Interviewer: How does an antibody grip a site that mixes acidic side chains, exposed tyrosines and a few arginines across loops and helices? That is the problem posed by our target, a predicted transcriptional regulator from bacteria.

The target sequence is: MNDVTFNHYDSANYLKTEEDIAGYLEAVMEEAEDDPVCIARALGVVARARNMSQLARDVGMSRQGLDKALSGDSNPTLGTVLKVAHALGLRMVFVPQDAHAAK

The starting antibody Fv is: VH: EVQLVESGGGLVQPGGSLRLSCAASGFKFRIYFMNWVRQAPGKGLEWVGEIPPKSGGYTTHYAESVKGRFTISRDDSKNSLYLQMNSLKTEDTAVYYCARVPPADILFSSNKYGANPWGQGTTVTVSS VL: DIVMTQTPLSLSVTPGQPASISCKSSQSLLDSFGKSQLNWVLQKPGQSPQRLIYEASNRASGVPDRFSGSGSGTDFTLKISRVEAEDVGVYYCMQLYSLLTFGQGTKLEIK

Predicted complex (target, then binder):
Amino acid sequence: MNDVTFNHYDSANYLKTEEDIAGYLEAVMEEAEDDPVCIARALGVVARARNMSQLARDVGMSRQGLDKALSGDSNPTLGTVLKVAHALGLRMVFVPQDAHAAK
Amino acid sequence: EVQLVESGGGLVQPGGSLRLSCAASGFKFRIYFMNWVRQAPGKGLEWVGEIPPKSGGYTTHYAESVKGRFTISRDDSKNSLYLQMNSLKTEDTAVYYCARVPPADILFSSNKYGANPWGQGTTVTVSS
Amino acid sequence: DIVMTQTPLSLSVTPGQPASISCKSSQSLLDSFGKSQLNWVLQKPGQSPQRLIYEASNRASGVPDRFSGSGSGTDFTLKISRVEAEDVGVYYCMQLYSLLTFGQGTKLEIK
Repeated sequence: MNDVTFNHYDSANYLKTEEDIAGYLEAVMEEAEDDPVCIARALGVVARARNMSQLARDVGMSRQGLDKALSGDSNPTLGTVLKVAHALGLRMVFVPQDAHAAK
Repeated sequence: EVQLVESGGGLVQPGGSLRLSCAASGFKFRIYFMNWVRQAPGKGLEWVGEIPPKSGGYTTHYAESVKGRFTISRDDSKNSLYLQMNSLKTEDTAVYYCARVPPADILFSSNKYGANPWGQGTTVTVSS
Repeated sequence: DIVMTQTPLSLSVTPGQPASISCKSSQSLLDSFGKSQLNWVLQKPGQSPQRLIYEASNRASGVPDRFSGSGSGTDFTLKISRVEAEDVGVYYCMQLYSLLTFGQGTKLEIK
């Protein structure tokens, strides 16, 4: 049966605590902050680690609509990203870049 | 630039111990699954074991041939991977590589995605 | 464990001619993101392994376009359109769906 199995390396298998989620999102943003596809997919990973169906209800979307928006195959609206982030307990902030960082 | 540099190899007698290190740089070490892979002289590549990132509890996995004798650990603050090898056998003679595996969900359009995931290797010889 | 089977185990190719290597896995490598977690790796004589192809069909940075990967699920192929002297070495397929496993290797030599 079913066996839409997550492979061993899917991050959703490992996001157990809020600290795990924060560390994951930080790492994704540091590796791919300019790529909205990666950002949407990262939110999808967090959603799968929590509860995709509940998240869809919280943001007022169908489960399929939310899956598509966070699949990384489409570019969701900023409104969708904000709703998802808020439902996951996250706040979006803008942080100045540090042009003098040595490291 | 992504770098993985193994060290600590050498000549050791059967029953001895050796500790290998892998120094990593140029990538977010703390989110990667880190692996040891070895290659005996004239043979193919053989997986030795892995240690997942912190979120997986650092729960190690090992090939059957090394279980109970080898221990993998990592220090995310030093971007370093370790392999403690005890009760060494002649069949453990090989070049040992560290290798990174990104989480499957991370897709990057940057040059980092094309980086070589393998280190340069360190040679362990177990011989009387 | 996922078993990876490569054929052939050895190839001898005239320069300029094509080469093709097959790799089959004992179970599907297709993940929930629609990607087949299969890499092709080349180990040139005296060197460490280097990644040629990731996710079955994507060339790693710096890999010439004469290398191409194809396939999905369980059946995969690496093709070299025109073999050059620098291509000698051992080619491995490896899966990254579960704990790592490797094919037996295919040694490519120039005739």

Designer: It has to cover the nonpolar surfaces while leaving charged groups either a partner or access to water. Every structure and binding outcome here comes from prediction, and none is measured. Residues are numbered sequentially along each chain, without an antibody numbering scheme.

Interviewer: The first step is heavy-chain R30N. What happens?

Designer: Predicted binding is about the same, so the starting design stays. In CDR-H1, Arg30 only grazes target Gly23, Glu26 and Ala27, and the shorter asparagine makes no lasting contact. There seems to be little to lose in this pose.

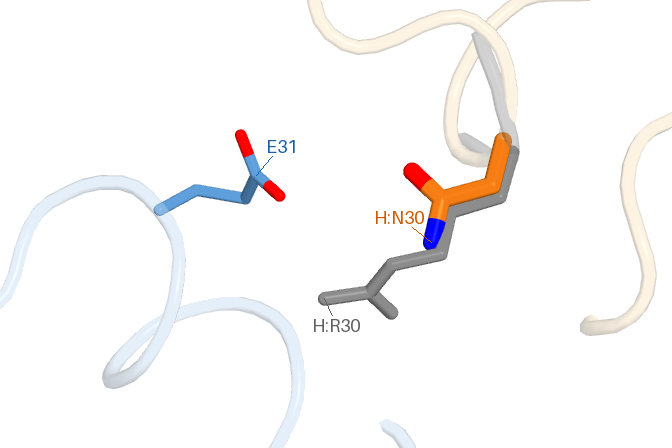
Heavy-chain R30N near target Glu31, with the old binder overlaid on the new pose, the old side chain gray, the new one orange and target residues blue. The close-ups each come from a single predicted structure, whose polar contacts are dashed; a bond that most other predictions lack is treated as absent in the text.

Interviewer: What about heavy-chain K28T+S55I?

Designer: Predicted affinity increases, making this the best design so far. Lys28 rests against target Glu30 and Glu31, whereas Thr28 lies against Glu31 and hydrogen-bonds to it. In CDR-H2, Ser55 only brushes target Tyr14, while isoleucine packs against Tyr14 and Leu15. Either the hydrogen bond or the added nonpolar contact could help, and both substitutions carry forward.

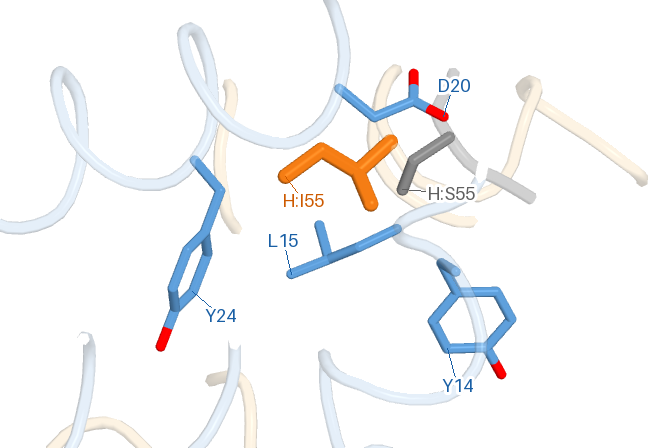
Heavy-chain S55I with target Tyr14, Leu15, Asp20 and Tyr24.

Interviewer: How does heavy-chain F33R + light-chain L96P compare with that?

Designer: It is less likely to bind, by the model, and is set aside. Heavy-chain Phe33 contacts target Tyr9 and Tyr14, but arginine keeps only Tyr9. Light-chain Pro96 loses leucine's faint contacts with target Asn7 and Tyr9. The pose shifts, and heavy-chain Glu50 lets go of target His8. An aromatic ring may suit the two tyrosines better, though proline could also distort CDR-L3.

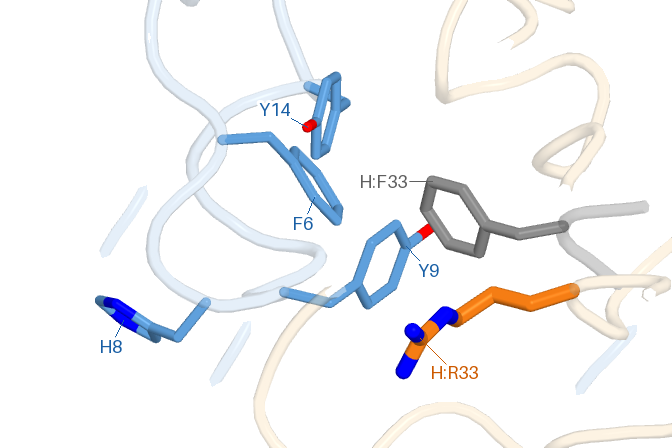
Heavy-chain F33R with target Phe6, His8, Tyr9 and Tyr14.

Interviewer: And heavy-chain G56W + light-chain L96M?

Designer: Predicted binding is weaker, so neither is kept. Gly56 hardly reaches target Tyr14, while tryptophan lies across Tyr9, Asp10, Ser11 and Tyr14. Light-chain Met96 stays as peripheral as the leucine. However, heavy-chain Ile55 loses target Tyr14, and light-chain Tyr97 loses a hydrogen bond to the backbone of target Thr5. The large ring may gain its contacts at the expense of others.

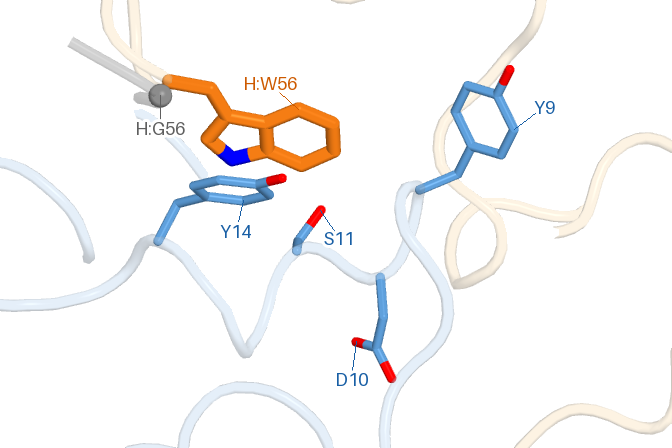
Heavy-chain G56W with target Tyr9, Asp10, Ser11 and Tyr14.

Interviewer: What does heavy-chain T28R + light-chain Q27F do?

Designer: It leaves predicted affinity essentially unchanged, and the best design so far stands. Arg28 gives up threonine's hydrogen bond to target Glu31 for one to the backbone of Glu30, and lies against both glutamates. That looks like an even trade. Light-chain position 27 has no stable target contact with either side chain.

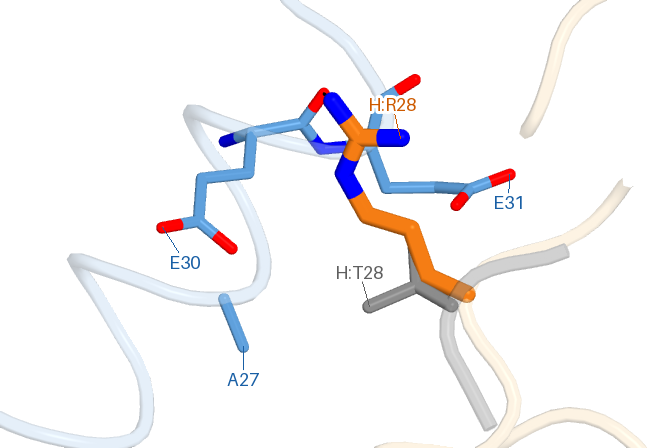
Heavy-chain T28R with target Ala27, Glu30 and Glu31.

Interviewer: Next comes heavy-chain I31N + light-chain S98G.

Designer: The model finds it about as likely to bind, and it is not adopted. Asn31 keeps isoleucine's contacts with target Ala27 and Glu31 and adds hydrogen bonds to Glu30 and Glu31. These may only repay the cost of taking polar groups out of water. Light-chain position 98 bonds to target Tyr9 through its backbone, which glycine also does.

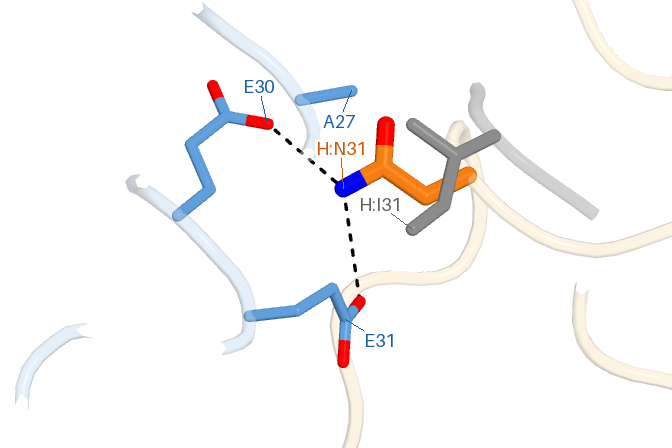
Heavy-chain I31N with target Ala27, Glu30 and Glu31.

Interviewer: How about heavy-chain V101Y+D105K?

Designer: Predicted affinity decreases sharply, and the pair is dropped. In CDR-H3, Val101 sits against target Tyr9, while Asp105 hydrogen-bonds to target Ser11 and Tyr24 and touches Val45. The variant cannot be placed reliably, so its contacts are unknown. Lysine might ease repulsion from nearby target Asp10, but it cannot accept hydrogen bonds as aspartate does. Tyrosine may also be too large for valine's place.

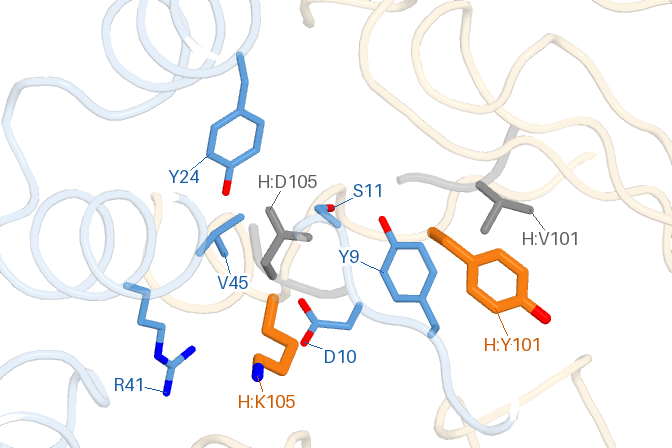
Heavy-chain V101Y+D105K with target Tyr9, Asp10, Ser11, Tyr24, Arg41 and Val45.

Interviewer: What happens with heavy-chain L107R?

Designer: Predicted binding is far stronger, and this becomes the best design so far. Leu107 in CDR-H3 lies against target Val37 and Arg41, whereas arginine lies against Tyr9. CDR-H1 also adjusts: heavy-chain Thr28 gains target Ala27, and heavy-chain Ile31 trades target Glu31 for Tyr24 and Val28. Arginine's flat, positive end suits an aromatic ring and an acidic neighborhood. The gain belongs to this substitution, though part of it may come through those adjustments.

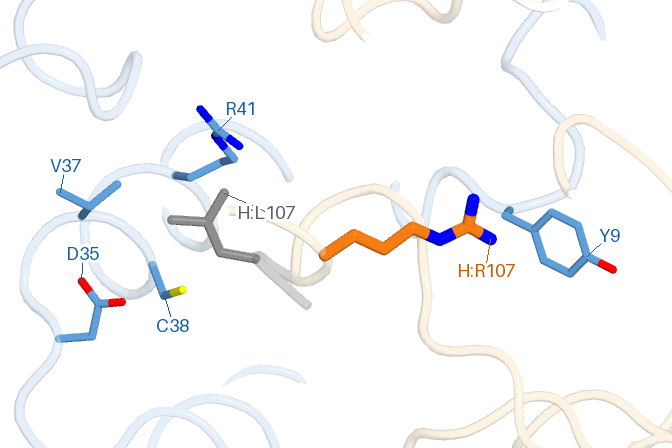
Heavy-chain L107R with target Tyr9, Asp35, Val37, Cys38 and Arg41.

Interviewer: From there, what does heavy-chain I55S + light-chain S32R give?

Designer: A design more likely to bind, by the model, so both carry forward. In CDR-L1, Ser32 hydrogen-bonds to target Asp10, while arginine forms salt bridges with Asp10 and Asp67, despite lying against the like-charged Arg48. The restored heavy-chain Ser55 keeps contact with target Asp20 and replaces packing against Tyr14 with a hydrogen bond to its backbone. The salt bridges are a plausible cause, but the two substitutions are not separated.

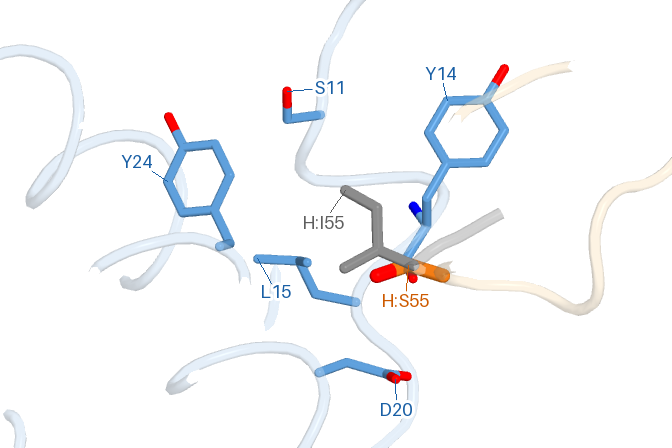
Heavy-chain I55S with target Ser11, Tyr14, Leu15, Asp20 and Tyr24.

Interviewer: And heavy-chain F27H+S109N?

Designer: Predicted affinity holds about level, and neither is retained. Position 27 skims target Glu31 as either ring, and Asn109 loses serine's marginal contact with target Asp35. Heavy-chain Lys112 also loses its hydrogen bond to the backbone of target Glu31, apparently at little cost.

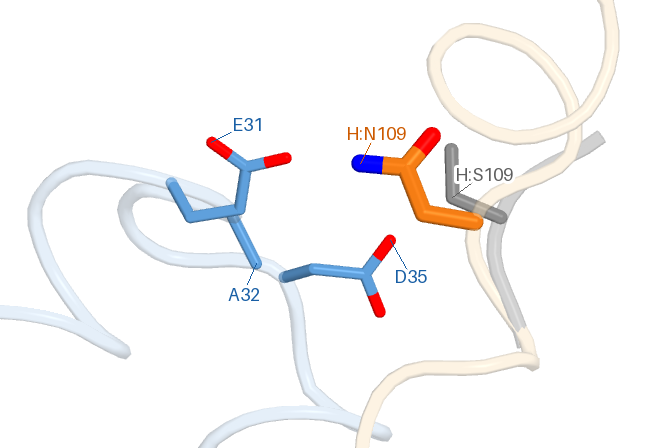
Heavy-chain S109N with target Glu31, Ala32 and Asp35.

Interviewer: What about heavy-chain T28R + light-chain F33Y?

Designer: Predicted affinity decreases, so the best design so far stays. By now Thr28 contacts target Ala27, Glu30 and Glu31, with several hydrogen bonds to Glu31. Arginine gains a salt bridge to Glu30 and a bond to the backbone of target Lys103, but loses Ala27 and part of that network. Light-chain Tyr33 keeps target Arg41, loses Ser71 and hydrogen-bonds to Arg48. Since T28R is tolerated in the earlier pair, the cost may come from the tyrosine or from threonine's changed surroundings.

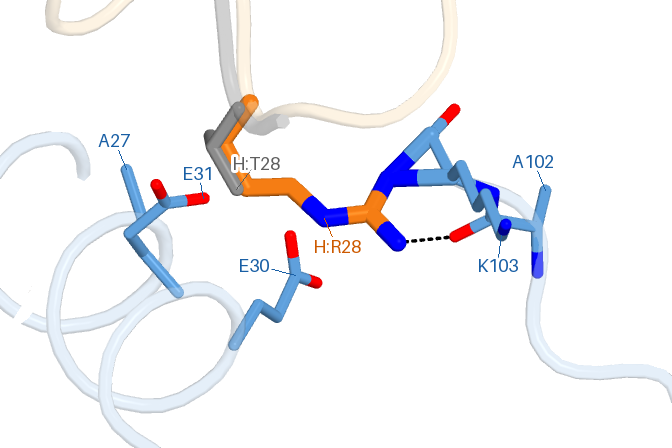
Heavy-chain T28R with target Ala27, Glu30, Glu31, Ala102 and Lys103.

Interviewer: How does heavy-chain E50Y+G56W fare?

Designer: By the model it is much less likely to bind, and it is discarded. Glu50 in CDR-H2 hydrogen-bonds to target His8 and Tyr9, while tyrosine merely rests against Tyr9. Trp56 covers target Tyr14 and Tyr24, where glycine makes only fleeting contacts nearby. Both the lost bonds and the added bulk could matter, particularly as Trp56 appears in another unfavorable pair.

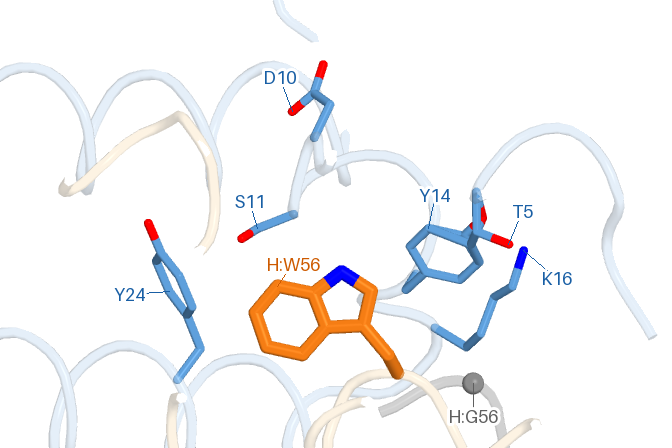
Heavy-chain G56W with target Thr5, Asp10, Ser11, Tyr14, Lys16 and Tyr24.

Interviewer: What follows from heavy-chain T28F+I31W?

Designer: Much weaker predicted binding, so both are left behind. Thr28 bonds to target Glu31, and Ile31 fits against target Tyr24, Ala27 and Val28. No trustworthy pose emerges for the variant. My inference is that two large rings cannot sit together where CDR-H1 runs so close to the helix.

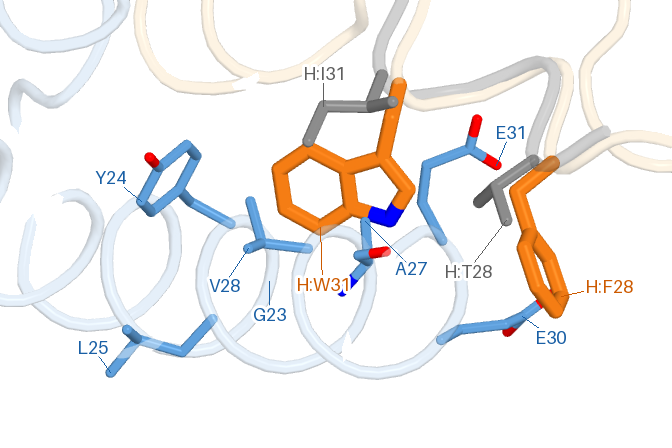
Heavy-chain T28F+I31W overlaid on the earlier design's pose, with target Tyr24, Ala27, Val28, Glu30 and Glu31.

Interviewer: And heavy-chain R107D+S109L?

Designer: Predicted binding weakens, and the pair is not kept. Asp107 loses arginine's contact with target Tyr9 and only grazes Arg41. Leu109 reaches target Ala32, Asp35 and Cys38, more than serine does, but heavy-chain Phe108 loses target Ala32 and light-chain Arg32 loses its salt bridge to target Asp10. Reversing the charge near an acidic surface probably hurts, although leucine may contribute.

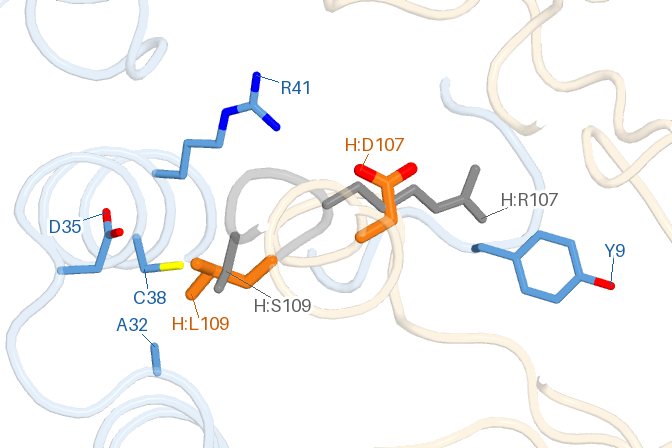
Heavy-chain R107D+S109L with target Tyr9, Ala32, Asp35, Cys38 and Arg41.

Interviewer: What does heavy-chain R30L+E50R do?

Designer: It brings a large decrease in predicted affinity and is rejected. Arg30 now has a salt bridge to target Glu30, which leucine loses while keeping Ala27. Arg50 bonds to the backbone of target Val4 in place of His8 and Tyr9. The binder shifts, and heavy-chain Ile31 leaves target Tyr24 and Val28. Both pairs that replace Glu50 fare very poorly, which suggests it matters, though neither isolates it.

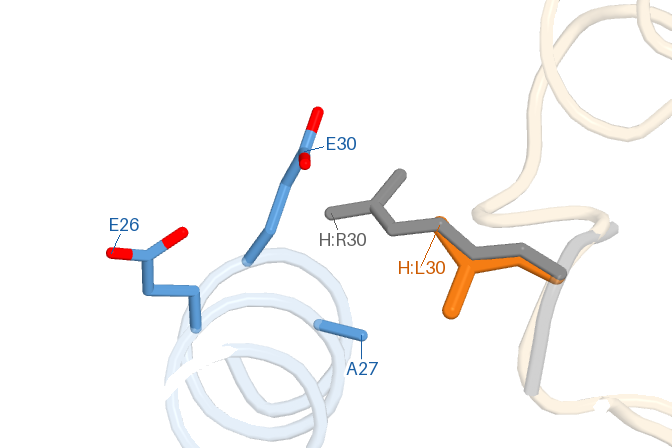
Heavy-chain R30L with target Glu26, Ala27 and Glu30.

Interviewer: How about heavy-chain F108Y?

Designer: There is no appreciable change in predicted binding, so Phe108 stays. It spreads over target Ala32, Asp35, Val37, Cys38 and Arg41, while tyrosine keeps only Asp35 and Val37. That broad contact may be worth less than it looks.

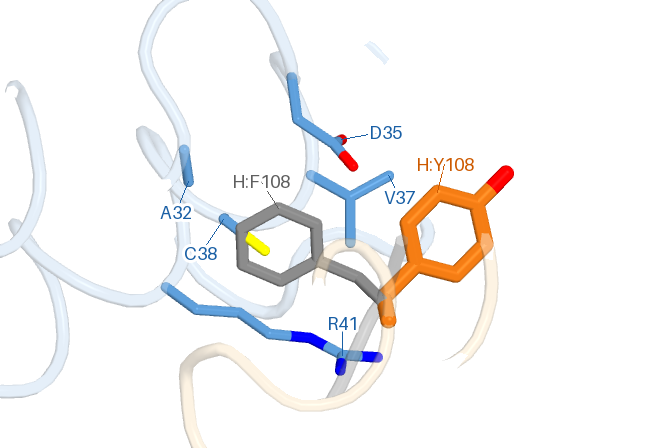
Heavy-chain F108Y with target Ala32, Asp35, Val37, Cys38 and Arg41.

Interviewer: And heavy-chain P103A+F108N?

Designer: Predicted affinity is again similar, and neither is adopted. Position 103 brushes target Tyr9 and Ser11 either way. Asn108 keeps target Val37 and hydrogen-bonds to Asp35, as does the backbone of heavy-chain Ser109. These polar contacts may offset the missing ring.

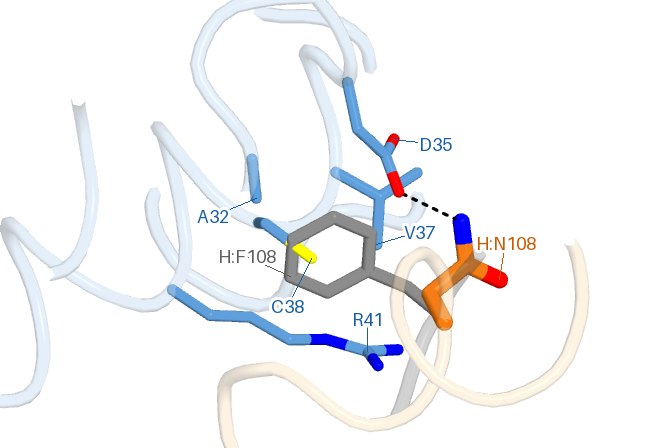
Heavy-chain F108N with target Ala32, Asp35, Val37, Cys38 and Arg41.

Interviewer: Which design comes out best overall?

Designer: The one carrying heavy-chain K28T+L107R and light-chain S32R, with heavy-chain position 55 back at serine. Its predicted binding is far stronger than the starting design's, and its interface is modelled with confidence.

Its sequence is: VH: EVQLVESGGGLVQPGGSLRLSCAASGFTFRIYFMNWVRQAPGKGLEWVGEIPPKSGGYTTHYAESVKGRFTISRDDSKNSLYLQMNSLKTEDTAVYYCARVPPADIRFSSNKYGANPWGQGTTVTVSS VL: DIVMTQTPLSLSVTPGQPASISCKSSQSLLDRFGKSQLNWVLQKPGQSPQRLIYEASNRASGVPDRFSGSGSGTDFTLKISRVEAEDVGVYYCMQLYSLLTFGQGTKLEIK

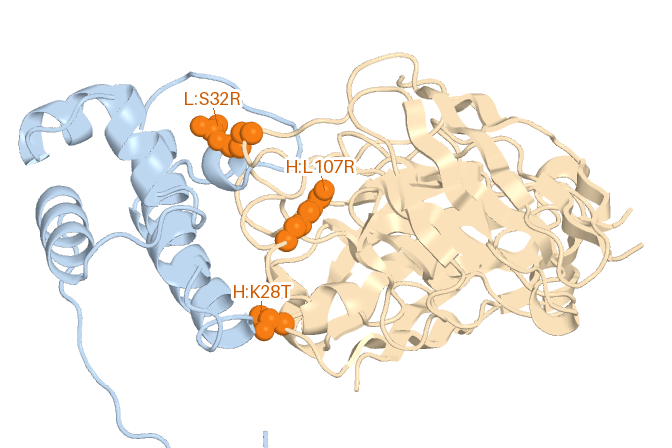
The whole final complex, with the target pale blue, the binder pale orange and side chains that differ from the start as orange spheres.

Interviewer: So what does this target want from a binder?

Designer: The predictions favor close attention to the target's loop around Tyr9. Arginine at heavy-chain 107 is the clearest preference, joining the aromatic Phe33 and compact Val101 of that chain against the tyrosine. Heavy-chain Glu50 and Asp105 accept hydrogen bonds nearby, and light-chain Arg32 bridges target Asp10 and Asp67. Along the target helix from Tyr24 to Glu31, the favored design uses a small polar side chain at heavy-chain 28 and a medium-sized one at 31, with heavy-chain Lys112 pairing with target Glu31. Heavy-chain 108 tolerates either a ring or a polar amide.

The predictions disfavor the pairs that put bulky rings at heavy-chain 28 and 31 or tryptophan at 56, and those that replace heavy-chain Phe33, Glu50, Val101, Asp105 or Arg107, though blame within each pair is uncertain. Even on this acidic target, they favor positive charge only in particular places, where it finds a partner and leaves the main hydrogen bonds intact.